Target, phosphoribosyl-AMP cyclohydrolase from Caulobacter sp.: MTVSSIFPPAADKTALERGAAIMPRFDANGLVAAIAQHADTGEILMFAWMNDEALKLTLDTGIAHYFSRSRNSLWKKGETSGQLQIVTELRIDCDQDAVLIKVRPQGDGGACHVGFRSCFYRVWENGALVEREA

Starting binder, a nanobody (VHH) numbered sequentially along its chain: DVQLVESGGGLVQAGGSLGLSCAASGTTIEYNFMGWYRQAPGKQREMVATSRYGRSPIYADSAKGRFTISRDNAKNTVYLQMNSLKPEDTAVYYCNYRAGLGDHDDIGYWGQGTQVTVSS

Predicted complex (target, then binder):
Amino acid sequence: MTVSSIFPPAADKTALERGAAIMPRFDANGLVAAIAQHADTGEILMFAWMNDEALKLTLDTGIAHYFSRSRNSLWKKGETSGQLQIVTELRIDCDQDAVLIKVRPQGDGGACHVGFRSCFYRVWENGALVEREA
Amino acid sequence: DVQLVESGGGLVQAGGSLGLSCAASGTTIEYNFMGWYRQAPGKQREMVATSRYGRSPIYADSAKGRFTISRDNAKNTVYLQMNSLKPEDTAVYYCNYRAGLGDHDDIGYWGQGTQVTVSS
């Protein structure tokens, strides 16, 4: 469990599950899971990770920020590519270790650097991965 | 490092045509996302056209039917053919390349831009 200097730790299970305070339960690497969903279509666009700084910036700016495990750094989604994600709603799960953000993608409307609307663009079918947009 | 160099901008009368080029180095464009964006004075940068491997291009509504994005993989170059130009098309046009690193990172590379001016 990693202690955040930005968010309070959970006091007890009732506060965590039923309270009004955001008290994210960051994992051993200081991360919570993040799912981005298209605000208008409901399509699941991508799965990523947030540290405490990324979550705070997302809440404060209304623009999705993630933590890149491959670069070990904060990542403002779309800052350089033009694929910003404007947050219309943020939800947190019952034990506060995952967030769901509803976003309106900017640029070409895609979430994936290869140009698909969703990063979930391959389907397991007949023993192989096959590219198919939903 | 990836570098993108736009060319082909200039002054053109309304109703005219202009072809833009974007030469890429430090990467190959064949299997990668490439796009054209523009920024008019006092406005935010906006998408014009995007090209993806194996799929149809995407165009902004303002560009549909008038602009065509294409690529020449042998020359590592992306093109934007602009027809039936309007004064509202006046902008700096930027070439864009997107790269991904694990965790769905999207890193954008941009050229320096080429000015397109459409006179009435």
């Amino acid at each position: 469990m990693t202690v955040s200097s930005i968010f309070p730790p959970a006091a007890d299970k009732t506060a965590l599950e039923r309270g009004a305070a955001i008290m994210p339960r960051f994992d051993a690497n200081g991360l919570v899971a993040a799912i981005a969903q298209h605000a208008d279509t409901g399509e699941i666009l991508m799965f990523a990770w947030m540290n405490d700084e990324a979550l705070k910036l997302t809440l404060d700016t209304g623009i999705a920020h993630y933590f890149s495990r491959s670069r070990n750094s904060l990542w403002k989604k779309g800052e350089t590519s033009g694929q910003l994600q404007i947050v219309t709603e943020l939800r947190i799960d019952c034990d506060q270790d995952a967030v769901l953000i509803k976003v309106r993608p900017q640029g070409d409307g895609g979430a994936c650097h290869v140009g698909f609307r969703s990063c979930f663009y391959r389907v397991w079918e007949n023993g192989a991965l096959v590219e198919r947009e939903a | 490092d990836v570098q993108l160099v736009e060319s082909g901008g200039g002054l053109v009368q309304a109703g005219g045509s202009l072809g833009l080029s974007c030469a890429a180095s430090g990467t190959t464009i064949e299997y990668n996302f490439m796009g054209w964006y523009r920024q008019a004075p006092g406005k935010q940068r906006e998408m014009v056209a995007t090209s993806r491997y194996g799929r149809s291009p995407i165009y902004a509504d303002s560009a549909k039917g008038r602009f065509t994005i294409s690529r020449d993989n042998a020359k590592n170059t992306v093109y934007l053919q602009m027809n039936s130009l309007k004064p509202e098309d006046t902008a700096v046009y930027y070439c864009n390349y997107r790269a991904g690193l694990g965790d769905h990172d999207d890193i954008g590379y941009w050229g320096q831009g080429t000015q397109v001016t459409v006179s009435s």

All structures and binding effects described here were predicted by computation, and none is an experimental finding.

## Candidate 1

Carrying F33I+G100P, the binder was predicted to bind better than the starting design. In CDR1, F33 had rested against target D108, V114 and G115, whereas the smaller I33 touched only G115. In CDR3, P100 packed against target H113, which glycine had only grazed.

Elsewhere, binder Y37, T50 and D103 gained hydrogen bonds to target Q83, D108 and S68, respectively. Binder D103 lost its packing and salt bridge with target R69, and binder D105 its hydrogen bond to target S68. Removing the aromatic ring may have let neighbouring residues settle, although this candidate did not separate the two replacements. Both were carried forward as the working design.

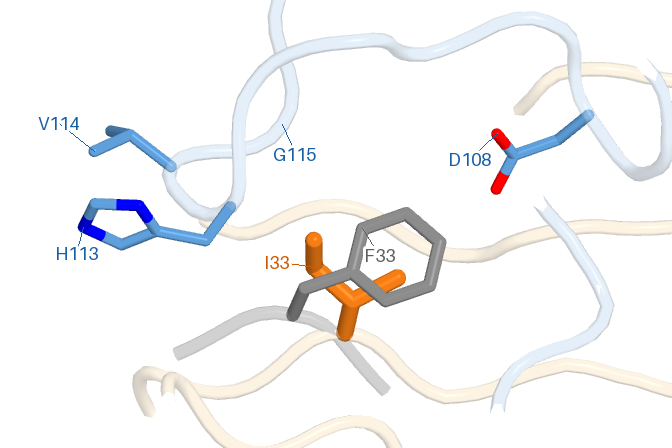
Binder F33I beside target D108, H113, V114 and G115, with the old side chain in gray, the new one in orange and target residues in blue. In every panel, a dashed line is a polar contact in that particular model; a bond that most other predictions lack is treated as absent in the text.

## Candidate 2

With A99V+D105Q+D106E, all in CDR3, interaction with the target was predicted to be favoured. Binder position 99 made no lasting contact before or after. Q105 stayed against target W75 but gave up the aspartate's salt bridge to target R71. E106 kept the hydrogen bond to target S81 and also packed against it. Glutamate's extra reach may suit this site, but no replacement was tested alone. All three entered the working design.

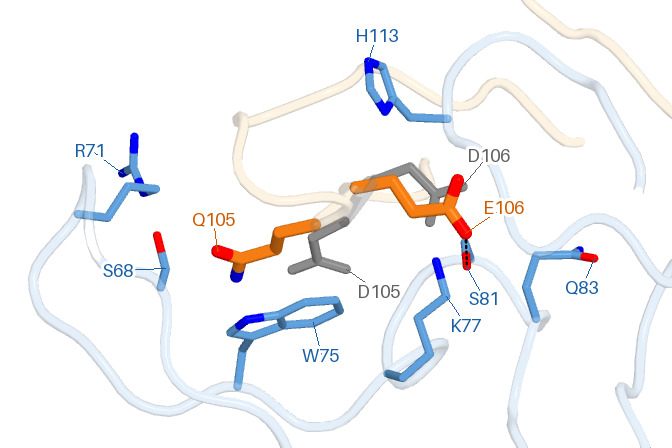
Binder D106E and D105Q among target residues including R71, W75, K77 and S81.

## Candidate 3

The pair T50N+I58V seemed to hurt predicted binding. In CDR2, N50 both touched and hydrogen-bonded to target D108, as threonine had, while the shorter V58 lost a glancing contact with the same residue. These small differences did not clearly explain the result, and the working design was kept.

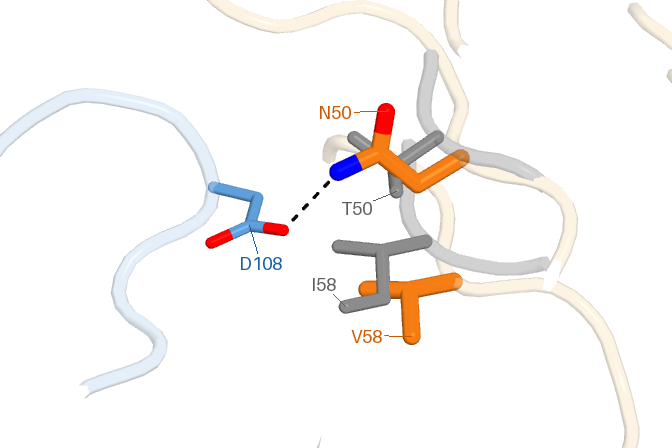
Binder T50N and I58V beside target D108.

## Candidate 4

Due to N96Q+H104W+G108N in CDR3, the modelled interaction was severely undermined. The binder could not be placed reliably, so only the former contacts were informative. H104 had nestled against target M46, W75 and C119, hydrogen-bonding to the backbone of target F47 and, through its own backbone, to target K77. Binder N96 had brushed target S81, and the backbone of binder G108 had bonded to target T80. Tryptophan may not fit the histidine's site, though the other changes could also have mattered. None was retained.

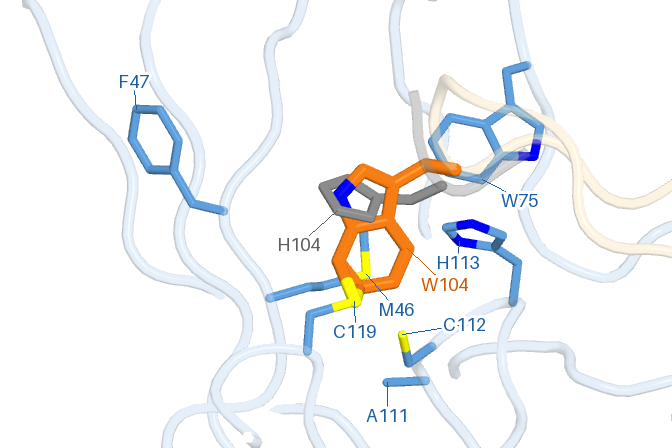
Binder H104W among target residues including M46, F47, W75 and C119.

## Candidate 5

Predicted binding, given D103N+H104V+G108Y, dropped sharply, and no dependable arrangement of the complex emerged. In the working design, CDR3 residue D103 had hydrogen-bonded to target S68 and S70 and to the backbone of R69 and S70. Asparagine removed the charge from that network, valine could not supply histidine's side-chain hydrogen bond, and tyrosine put bulk where glycine had approached target T80. Any of these could have been responsible, and the candidate was set aside.

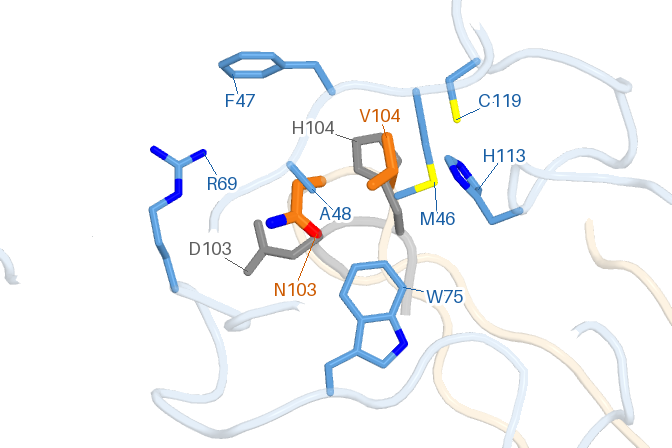
Binder H104V and D103N with target residues including M46, F47, R69, W75 and C119.

## Candidate 6

Carrying the reversion P100G, the binder was predicted to bind much like the working design. Packing against target H113 faded to a light touch, and binder R52 lost its salt bridge to target E133. Neither contact appeared essential here, which suggested that F33I had been the more useful part of candidate 1. The working design kept P100.

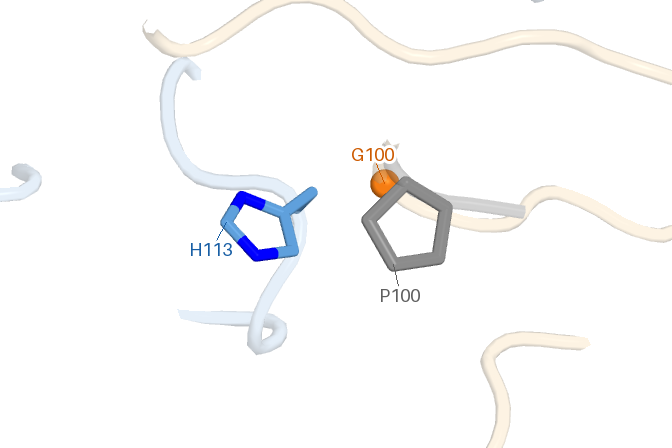
Binder P100G beside target H113.

## Candidate 7

With R55Y+R98H+L101E, interaction with the target was predicted to be disfavoured. In CDR2, Y55 remained against target F116 and exchanged a salt bridge to target E133 for a hydrogen bond to E131. In CDR3, H98 still lay against target S81 and Q83 and bonded to the S81 backbone, but lacked arginine's hydrogen bond to Q83 and salt bridge to target D108. E101 only skimmed target R71 and H113, whereas leucine had packed against R71.

Binder Y37, T50 and R52 also lost hydrogen bonds, although binder E106 gained contact with target H113. A shorter, mostly neutral residue at position 98 was one plausible cause. The working design was unchanged.

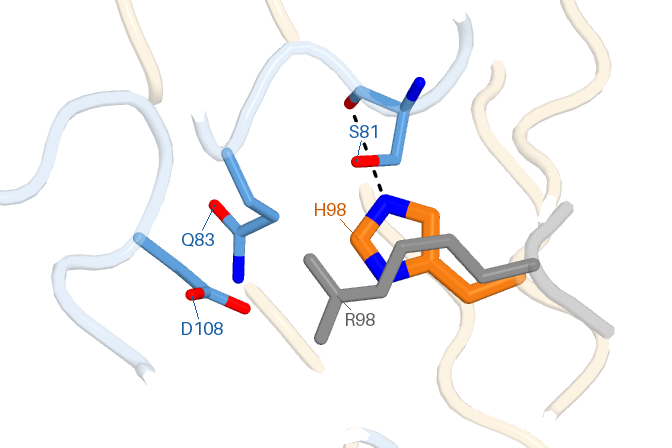
Binder R98H with target S81, Q83 and D108.

## Candidate 8

The combination R55K+Q105L+E106L seemed to hurt predicted binding greatly. K55 kept contact with target F116 without bridging to target E133, and L105 lay against target W75 as glutamine had. L106 lost the hydrogen bond and packing with target S81 and leaned on target H113 instead. Leucines may be poorly suited to this largely polar stretch of the interface, since their side chains cannot form hydrogen bonds. The replacements were discarded.

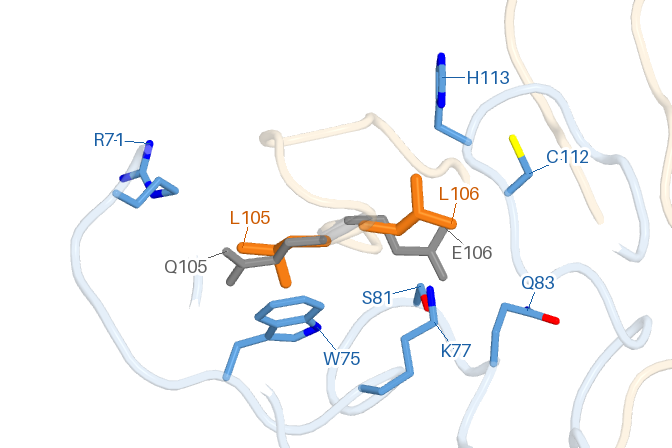
Binder E106L and Q105L with target residues including W75, K77, S81 and H113.

## Candidate 9

After R55S alone, the modelled interaction was essentially undisturbed. Serine lost the salt bridge to target E133 and scarcely reached target F116, so these CDR2 contacts apparently contributed little. By inference, the leucines were more likely than R55K to explain candidate 8. R55 stayed in the working design.

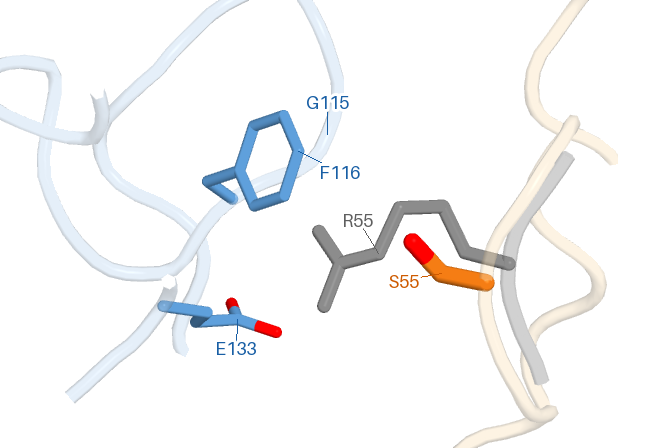
Binder R55S near target G115, F116 and E133.

## Candidate 10

Predicted binding, given R98H+L101I+G102Y in CDR3, dropped. H98 touched target S81 and hydrogen-bonded to target D108, but the salt bridge and the contacts with target Q83 were gone, as was the bond from binder T50 to target D108. I101 preserved packing against target R71, and Y102 brushed target S70 where glycine had made no stable contact. As in candidate 7, the loss of arginine was a likely cause, though it was not isolated. Nothing was carried forward.

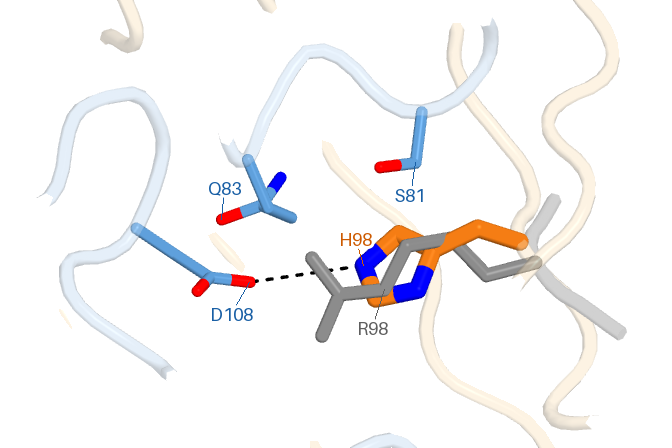
Binder R98H beside target S81, Q83 and D108.

## Candidate 11

Carrying D103L+I107T, the binder was expected to bind worse than the working design. L103 found no consistent partner, forfeiting the aspartate's hydrogen bonds to target S68, R69 and S70. Further along CDR3, T107 turned a marginal contact with target T80 into a hydrogen bond, and binder Q105 gained one to target S68. These additions apparently did not make up for a carboxylate suited to the target's hydroxyl and backbone groups. Neither replacement was kept.

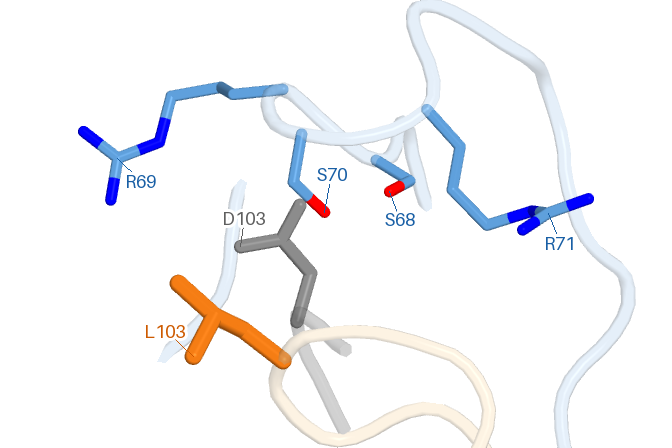
Binder D103L with target S68, R69, S70 and R71.

## Candidate 12

With R98S+L101E+H104Y, interaction with the target was predicted to be strongly disfavoured. The complex was too uncertain for new contacts to be assigned. The replacements removed the arginine that paired with target D108, the leucine against target R71 and the histidine beside target M46 and C119. This was consistent with a specific need for histidine at binder position 104, but the other losses could have sufficed. The working design stood.

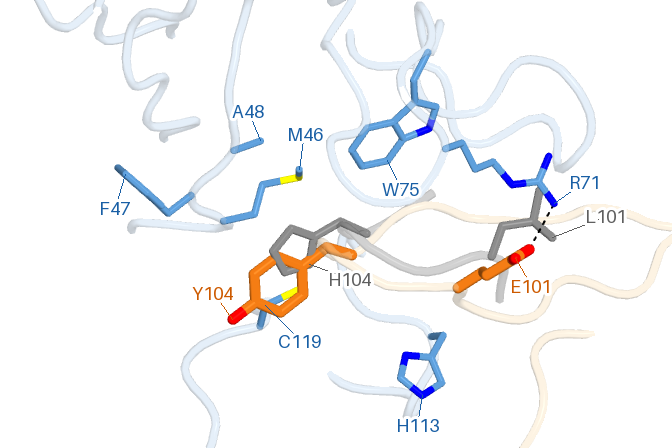
Binder H104Y and L101E with target residues including M46, F47, R71, W75 and C119.

## Candidate 13

The single replacement I33A seemed to help predicted binding. Isoleucine had rested on target G115, whereas A33 formed a backbone-to-backbone hydrogen bond with target H113. Binder Y31 gained packing against target V114, and binder R55 a salt bridge to target E131. Against this, binder R52 lost its bond to the target G115 backbone and came near the like charge of target R117. The small side chain probably let the CDR1 backbone move closer to the target loop. A33 joined the working design.

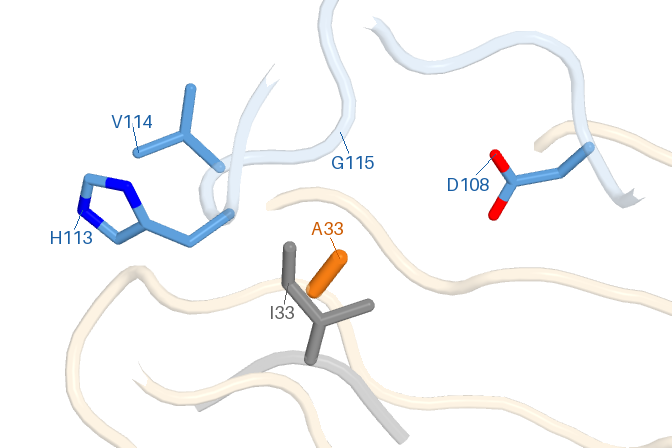
Binder I33A beside target D108, H113, V114 and G115.

## Candidate 14

Due to R52S+R98D, the modelled interaction was badly undermined, leaving no trustworthy binding geometry. In CDR2, R52 had contacted target G115 and formed a salt bridge with target E133. In CDR3, R98 had engaged target S81, Q83, H113 and D108. An aspartate there would be expected to repel target D108, although its effect could not be separated from that of R52S. Both arginines were retained.

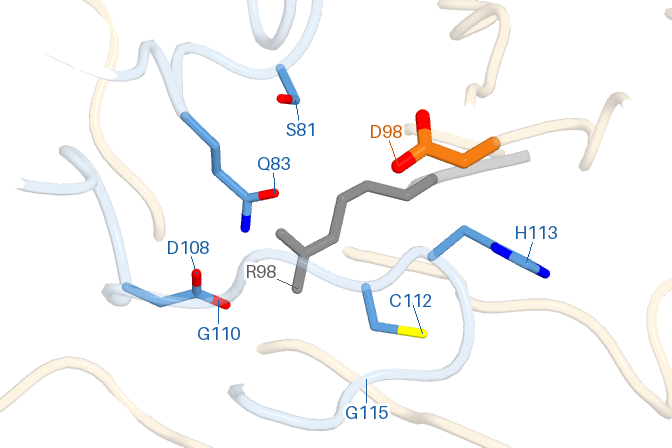
Binder R98D among target residues including S81, Q83, D108 and H113.

## Candidate 15

Predicted binding, given N32P+A33Y+P100G, fell steeply. In CDR1, P32 lost asparagine's faint contacts with target H113 and V114. Y33 lay against target G115 and bonded to the backbone of G115 and F116, in place of alanine's backbone bond to target H113. G100 hardly reached that histidine, and binder R98 no longer packed against it.

Binder R55 also lost its bridge to target E131, while binder E106 gained one to target K77 and binder R52 moved clear of target R117. Bulk at position 33, or proline's backbone constraint beside it, may have prevented the close approach of CDR1. The candidate was not adopted.

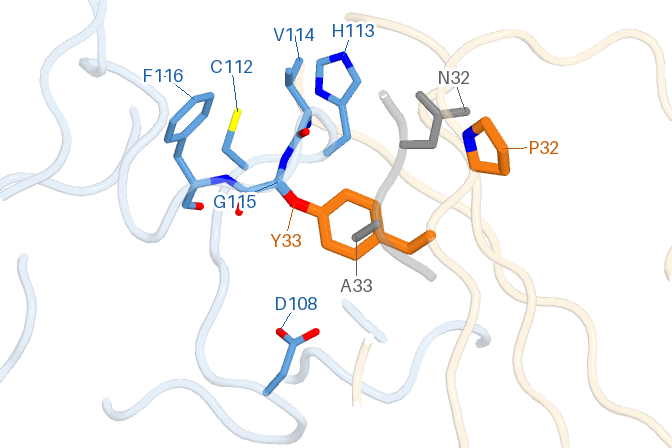
Binder A33Y and N32P with target residues including H113, V114, G115 and F116.

## Candidate 16

Carrying N32M+P100H, the binder was predicted to bind far worse than the working design. M32 lost the light contacts with target H113 and V114, while H100 packed against H113 as proline had. Binder A33 lost its backbone bond to target H113, and binder Y31 its contact with target V114. Binder D103 gained packing with target R69, binder E106 bridged to target K77, and binder R52 drew away from target R117, but these changes did not compensate. Either replacement might have displaced CDR1, and neither was kept.

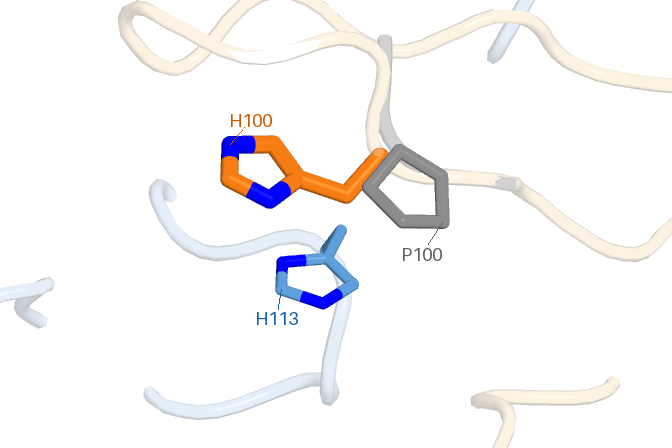
Binder P100H beside target H113.

## Candidate 17

With G54R+P100G, interaction with the target was predicted to be largely unaffected. CDR2 position 54 made no persistent contact as glycine or arginine, and G100 again loosened the packing against target H113. Binder R52 gained a hydrogen bond to the target G115 backbone, and binder E106 a salt bridge to target K77. The repeated tolerance of P100G pointed to the CDR1 replacements as the likelier problem in candidate 15. The working design was unchanged.

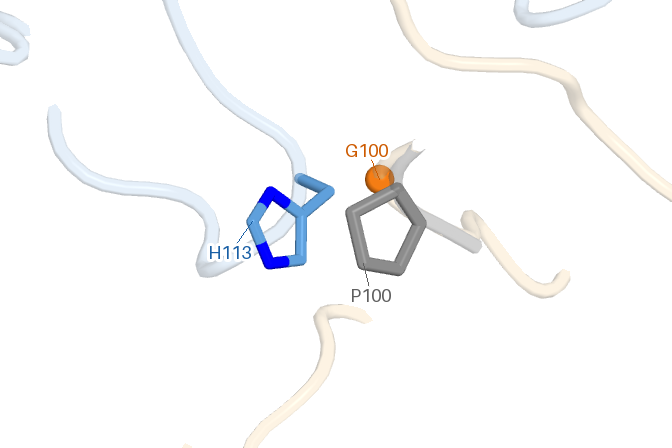
Binder P100G next to target H113.

## Final design

The best design overall was candidate 13: DVQLVESGGGLVQAGGSLGLSCAASGTTIEYNAMGWYRQAPGKQREMVATSRYGRSPIYADSAKGRFTISRDNAKNTVYLQMNSLKPEDTAVYYCNYRVPLGDHQEIGYWGQGTQVTVSS

It differed from the start by F33A+A99V+G100P+D105Q+D106E and was predicted to bind far better, with moderate confidence in the modelled interface.

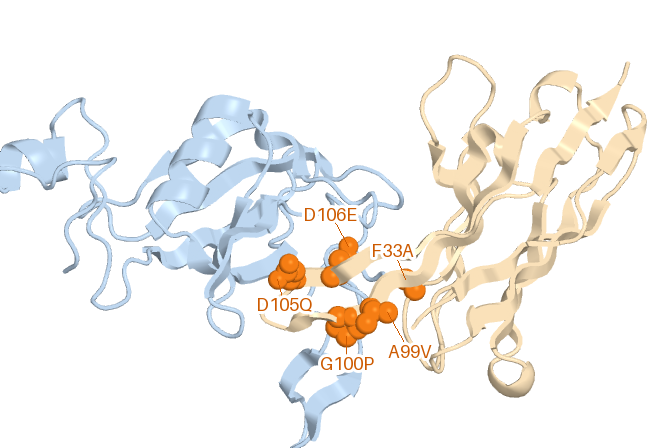
The whole final complex, with the target in pale blue, the binder in pale orange and side chains that differ from the start as orange spheres.

## What the predictions favoured

The predictions favoured an interface carried mainly by polar CDR3 residues. These were a long, positive R98 reaching target Q83 and D108, an acidic D103 bonding to target S68 through S70, and H104 fitted against target M46, F47 and C119. Binder Q105 and E106 suited target W75 and S81, while L101 packed against target R71 and the G108 backbone bonded to target T80. These preferences were inferred from combined replacements. The clearest individual gain came from a small residue at binder position 33, where alanine allowed a backbone bond to target H113.

Binder position 55 tolerated serine, position 100 glycine and position 54 arginine, without predicted benefit. The combinations to avoid were those that replaced R98 or H104, enlarged G108, put leucine at 103 or at 105 and 106, changed T50 and I58 together, or disturbed the fit of N32 and A33 against the target loop around H113.